Scientist: The target is a bacterial four helix bundle protein: MNKEDLKRRTKDYALRLIKLVGSLPKTQEGRIVGDQLLRSGTSTAANYRAACRARSKAEFIAKLGTVIEESDESLFWLEIIIESGIMKKELVESLLKETNEIISIMVTTRKSTINNK

The starting nanobody, numbered sequentially along its chain, is: EVQLLESGGGEVQPGGSLRLSCAASGFTSDPTAMSWYRQAPGKQREWVSVIFRSGRIYYAESVKGRFTISRDNAKNTLYLQMSSLRAEDTAVYYCVRWDYSSTGSGYVTVQYWGQGTLVTVKP

A model of the two together, with the target as the first chain:
Amino acid sequence: MNKEDLKRRTKDYALRLIKLVGSLPKTQEGRIVGDQLLRSGTSTAANYRAACRARSKAEFIAKLGTVIEESDESLFWLEIIIESGIMKKELVESLLKETNEIISIMVTTRKSTINNK
Amino acid sequence: EVQLLESGGGEVQPGGSLRLSCAASGFTSDPTAMSWYRQAPGKQREWVSVIFRSGRIYYAESVKGRFTISRDNAKNTLYLQMSSLRAEDTAVYYCVRWDYSSTGSGYVTVQYWGQGTLVTVKP
Repeated sequence: MNKEDLKRRTKDYALRLIKLVGSLPKTQEGRIVGDQLLRSGTSTAANYRAACRARSKAEFIAKLGTVIEESDESLFWLEIIIESGIMKKELVESLLKETNEIISIMVTTRKSTINNK
Repeated sequence: EVQLLESGGGEVQPGGSLRLSCAASGFTSDPTAMSWYRQAPGKQREWVSVIFRSGRIYYAESVKGRFTISRDNAKNTLYLQMSSLRAEDTAVYYCVRWDYSSTGSGYVTVQYWGQGTLVTVKP
């Protein structure tokens, strides 16, 4: 998967998260979790796009570190949504799976870049 | 072998305080997050607090202002300072650690759970 494909994939991921957050119950719990998920999920996409504009290997590695941190937080909030019963598991599972895949890709890419030469 | 070992539970009067500790051993890397969960008798496990590798901290609304999560990286220990305890805080408290585990095709996030420590707030 090249950088252009992954930029599109992370943007699509953020758009799906925006839709999910819009579907959360209008309760204090739903609002608090939703605000955090929206921040971390959109930050995942924005920071990957910034990583693709990195001017050095060191900058790329650092930006990928941020992408990983933000996607880890997104994973946590999605798990909280399921565990707390705020939303049906079936409605969240595909995003949970996509979050795990994005994390795996970014961790692998970062390690590979560090170890290259 | 990896291990999470909670301590500090016990009986306390309403309004009292306890400090929970979670000692981590056998782990070879830093966690992505550390958290506290609790489970009251007959209820589902519920999230209490989390601290991410970035240093960001969050609390469940029911404990915000009363509980403080912290970590000591030198001792590989997670803490939960509980104050203004109420009967509804009675539960088994679990330390939970998030890590990456490599697979043949990539990485997955895995959770490690401690055995739990019982906190009882007397009526």

Colleague: Every structure and binding outcome here is predicted, not measured.

Scientist: What does Trp98Met do in the nanobody's CDR3?

Colleague: Predicted affinity decreases sharply. Trp98 rests against Phe76 on a target helix, and with methionine the complex cannot be modelled reliably. A flexible chain probably cannot replace the broad aromatic surface. The starting sequence remains the working design.

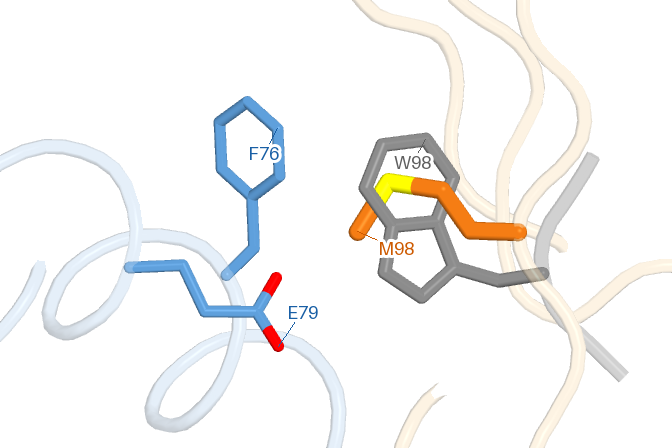
Trp98Met near target Phe76 and Glu79, with the old side chain gray, the new one orange and target residues blue. In every panel, a dashed line is a polar contact in that particular model; only those that persist from model to model count as bonds in the text.

Scientist: And Val50Ala, in CDR2?

Colleague: That design is expected to be a much weaker binder. Alanine still touches target Phe76, as valine does, and the binder even gains contacts, from Tyr58 to target Glu73 and from Trp98 to target Leu75. The contacts don't explain the loss, though alanine may fill the space less snugly.

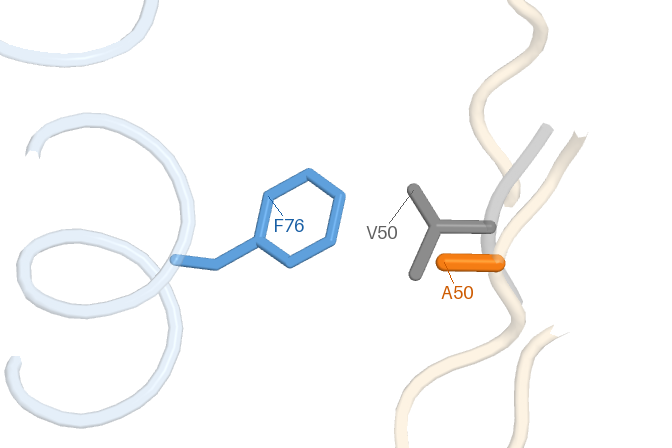
Val50Ala beside target Phe76.

Scientist: What about Phe52Tyr with Tyr58Thr, both in CDR2?

Colleague: Together they are predicted to diminish binding greatly. Phe52 lies against target Glu73 and Phe76, while Tyr58 touches target Trp77 and hydrogen-bonds to Gln36. The variant has no dependable placement. Burying a new hydroxyl or losing a ring could each be costly.

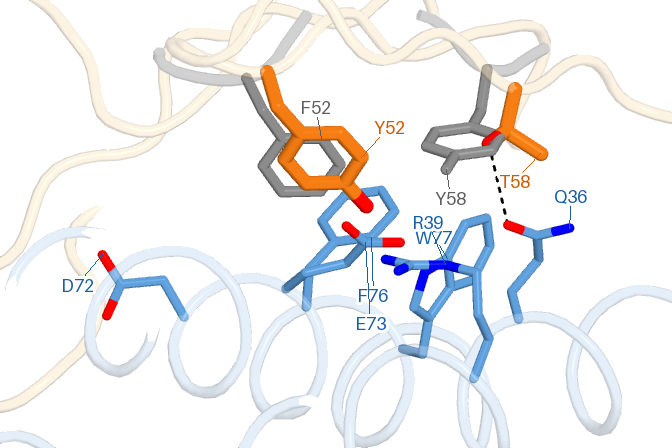
Phe52Tyr and Tyr58Thr among target Gln36, Glu73, Phe76 and Trp77.

Scientist: How does Phe52Lys fare alongside Thr109Val in CDR3?

Colleague: The pair is predicted to be very harmful. It puts a charge where a ring meets target Phe76, and removes the hydroxyl from a threonine touching target Leu75. The new contacts are uncertain. I suspect the lysine, but this design doesn't separate the substitutions.

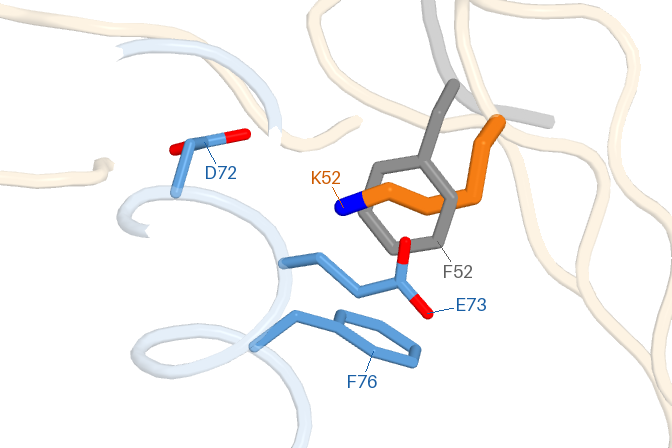
Phe52Lys near target Asp72, Glu73 and Phe76.

Scientist: Suppose CDR2 takes Arg56Ser and Tyr58Phe.

Colleague: Predicted affinity decreases steeply, and no trustworthy complex emerges. Serine cannot reproduce Arg56's salt bridges to target Glu70 and Glu73, and phenylalanine lacks the hydroxyl for Tyr58's hydrogen bond to target Gln36. Either loss may matter.

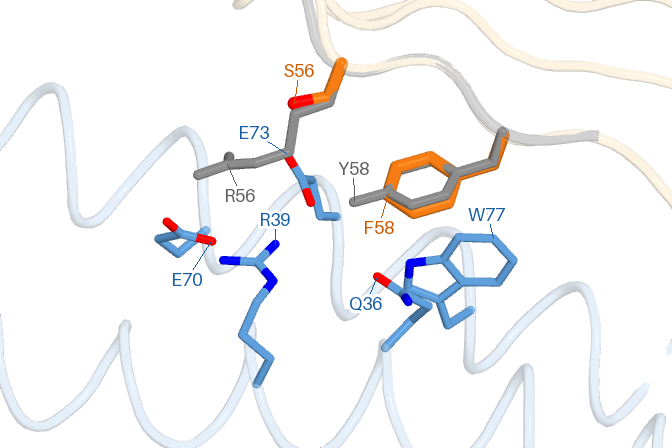
Arg56Ser and Tyr58Phe overlaid on the earlier design's pose, near target Gln36, Glu70, Glu73 and Trp77.

Scientist: What happens with Val50Tyr plus Gln111His in CDR3?

Colleague: A far weaker binder is expected. Val50 sits against target Phe76, and Gln111 hydrogen-bonds to target Glu79. Tyrosine may crowd the former site and histidine may fit the latter poorly, but without a reliable bound structure both ideas are inferences.

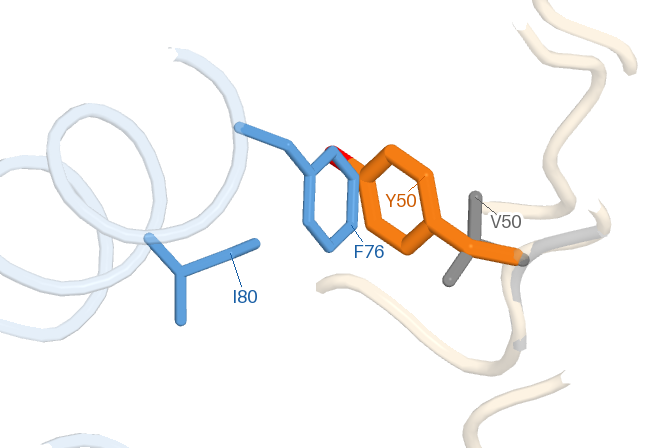
Val50Tyr overlaid on the earlier design's pose, beside target Phe76 and Ile80.

Scientist: And Arg56Trp with Gly106Thr in CDR3?

Colleague: This is predicted to diminish binding severely. Tryptophan removes the charge that pairs with target Glu70 and Glu73, while threonine adds bulk where glycine only grazes target Ser104 and Thr108. How the variant would sit is unclear, and either substitution could be responsible.

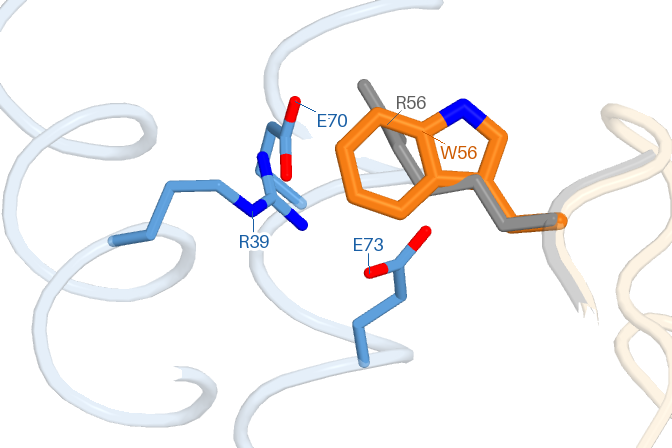
Arg56Trp overlaid on the earlier design's pose, near target Arg39, Glu70 and Glu73.

Scientist: What does Ala33Met do in CDR1?

Colleague: Predicted affinity increases. Alanine makes no consistent contact, whereas methionine reaches target Asp72 and Phe76. Its longer, nonpolar side chain plausibly fills unused space beside that ring. Binder Phe52 also gains contact with target Trp77, and binder Arg53 with target Glu69. This becomes the working design.

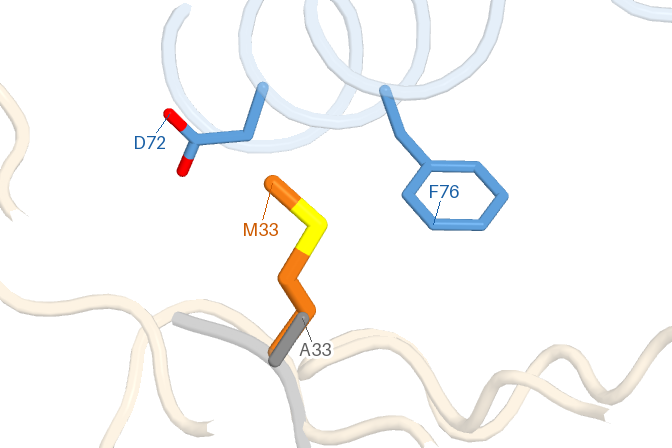
Ala33Met beside target Asp72 and Phe76.

Scientist: From there, what about Met33Asn?

Colleague: It is predicted to be very harmful. Asparagine hydrogen-bonds to target Asp72 but gives up methionine's packing against that residue and Phe76. Binder Tyr100 also loses touch with target Val107, and binder Tyr107 with target Thr108. The polar bond apparently cannot repay the lost packing, so Met33 stays.

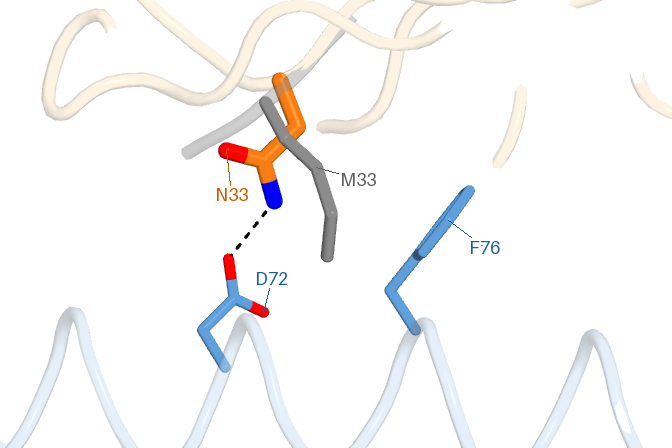
Met33Asn beside target Asp72 and Phe76.

Scientist: How about Arg53Asn in CDR2 together with Gly106Arg?

Colleague: That design is expected to be a much weaker binder. Arg106 gains a salt bridge to target Glu101 and a hydrogen bond to target Ser104, which glycine only brushes. However, Asn53 loses arginine's contact with target Glu69, and binder Phe52 no longer meets target Trp77. Those losses, or a loop that needs glycine's flexibility, may outweigh the new bonds.

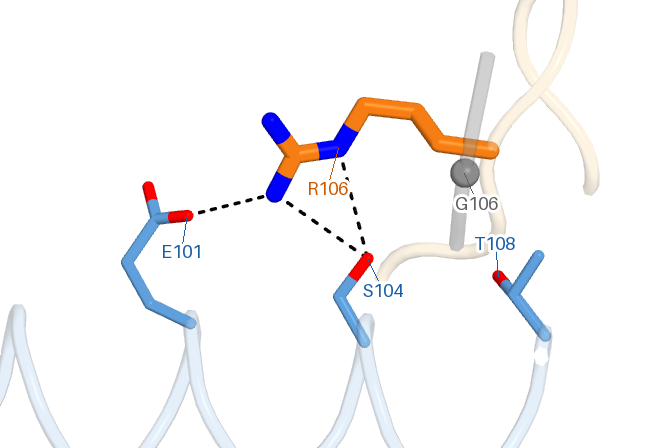
Gly106Arg near target Glu101, Ser104 and Thr108.

Scientist: And Met33His with Arg56Ser?

Colleague: There is a large decrease in predicted affinity, with no reliable binding arrangement. A more polar, rigid ring replaces the methionine against target Asp72 and Phe76, and serine cannot form salt bridges to target Glu70 and Glu73. Both could contribute.

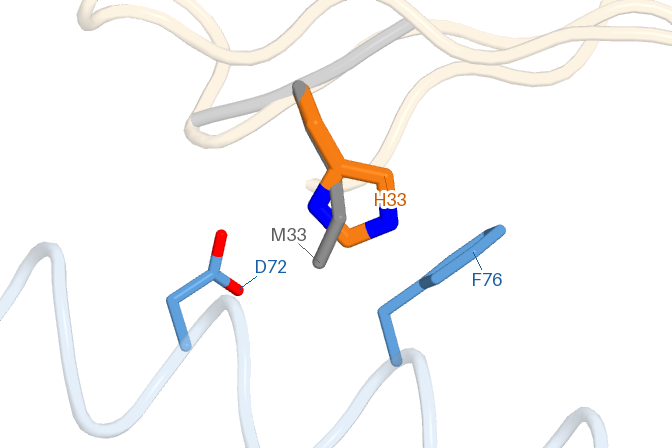
Met33His beside target Asp72 and Phe76.

Scientist: What does Ser101Arg do in CDR3?

Colleague: It is predicted to be harmless, leaving binding about the same. Neither side chain keeps contact with the target, so the added charge presumably finds no partner. The working design retains serine.

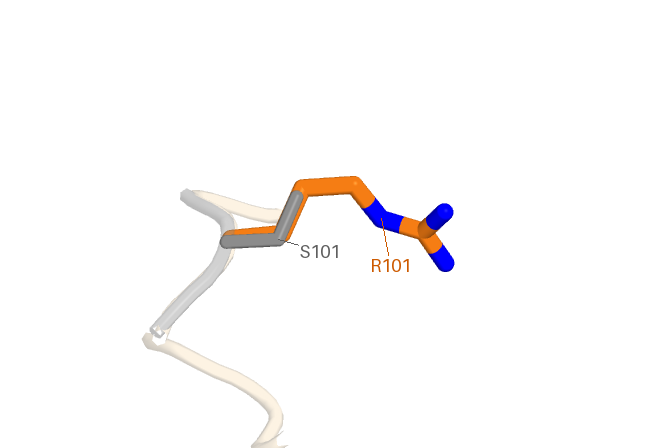
Ser101Arg, with no target residue close enough to be drawn.

Scientist: And Thr32Asn, in CDR1?

Colleague: That is predicted to diminish binding greatly. Both residues lie against target Asp72, so the contacts offer no explanation. Threonine's branched shape might support the loop's conformation, but that is a guess.

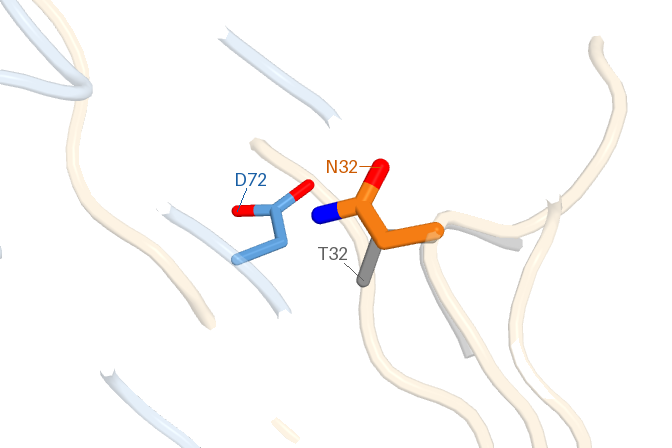
Thr32Asn beside target Asp72.

Scientist: What happens with Arg56Gln alone?

Colleague: Predicted affinity decreases sharply, and the nanobody can no longer be placed with confidence. Arg56 sits close to the like charge of target Arg39, but also pairs with target Glu70 and Glu73. Neutral glutamine gives up both repulsion and attraction. The attraction seems to matter more, which fits the designs carrying serine or tryptophan here.

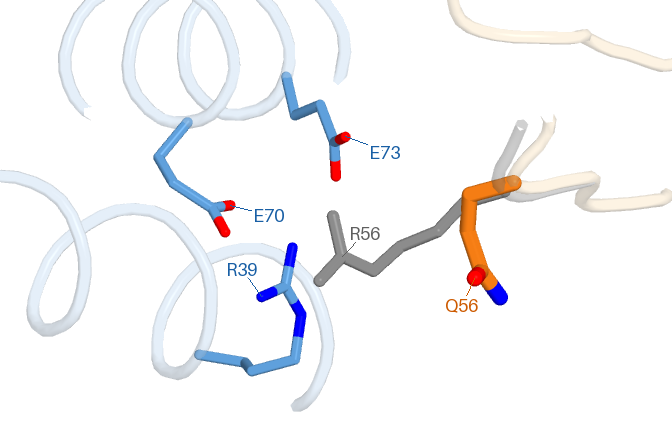
Arg56Gln overlaid on the earlier design's pose, near target Arg39, Glu70 and Glu73.

Scientist: How does Tyr107Thr fare in CDR3?

Colleague: A weaker binder is expected. Threonine keeps the backbone hydrogen bond to target Ser104 and the contact with target Val107. It loses tyrosine's packing against target Thr108 and Lys111, along with the hydrogen bond to that lysine, probably because it is too short. Tyrosine stays.

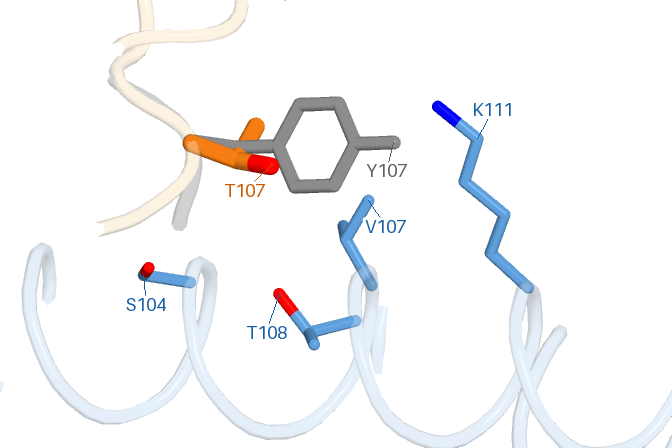
Tyr107Thr near target Ser104, Val107, Thr108 and Lys111.

Scientist: What about Tyr100Arg with Gln111Arg, both in CDR3?

Colleague: The pair is predicted to boost binding. Arg100 turns tyrosine's hydrogen bond with target Asp72 into a salt bridge, still touching target Val107 but no longer Ile103. Arg111 replaces glutamine's hydrogen bond to target Glu79 with salt bridges to Glu79 and Glu83. Binder Tyr107 loses its packing against target Lys111, though their hydrogen bond survives. Matching this acidic helix with positive charge seems to outweigh the lost packing, but neither substitution can be credited alone. Both enter the working design.

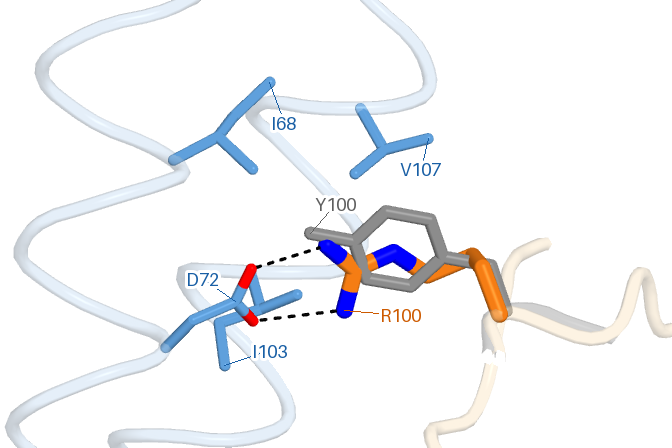
Tyr100Arg near target Ile68, Asp72, Ile103 and Val107.

Scientist: Which design is best overall?

Colleague: The one carrying Ala33Met, Tyr100Arg and Gln111Arg. It is expected to be a much stronger binder than the starting nanobody, and its interface is modelled with confidence. Its sequence is: EVQLLESGGGEVQPGGSLRLSCAASGFTSDPTMMSWYRQAPGKQREWVSVIFRSGRIYYAESVKGRFTISRDNAKNTLYLQMSSLRAEDTAVYYCVRWDRSSTGSGYVTVRYWGQGTLVTVKP

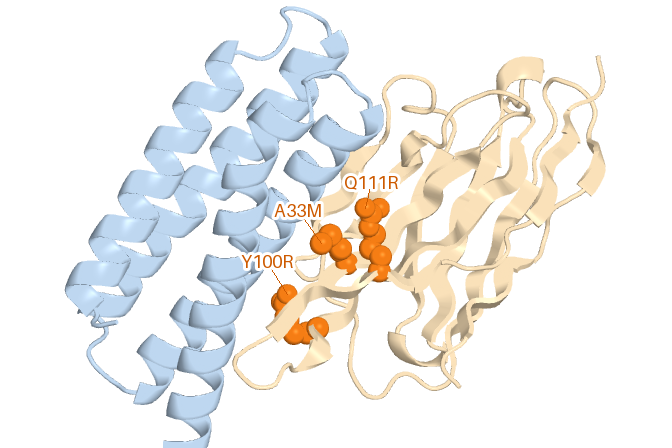
The whole final complex, with the target pale blue, the binder pale orange, and the Ala33Met, Tyr100Arg and Gln111Arg side chains as orange spheres.

Scientist: So what does this target want from a binder?

Colleague: The predictions favor a close-fitting nonpolar cluster around target Phe76. On the binder, that means methionine at 33, valine at 50, phenylalanine at 52 and tryptophan at 98. Framework Trp47 joins the cluster, although no substitution probes it.

Around that core, they favor positive side chains that reach the target's acidic residues: Arg56 for Glu70 and Glu73, and, taken together, Arg100 for Asp72 and Arg111 for Glu79 and Glu83. They also favor keeping binder Thr32, and the long aromatic reach of binder Tyr107 toward target Thr108 and Lys111. Binder Tyr58 looks useful against target Gln36 and Trp77, though it only changes alongside other positions.

The predictions argue against shrinking the core residues, trading their packing for a polar bond, or neutralizing binder Arg56. Nor is positive charge enough by itself: arginine at binder position 101 has no partner and brings no predicted gain, and the design with arginine at 106 is expected to be much weaker despite its new salt bridge.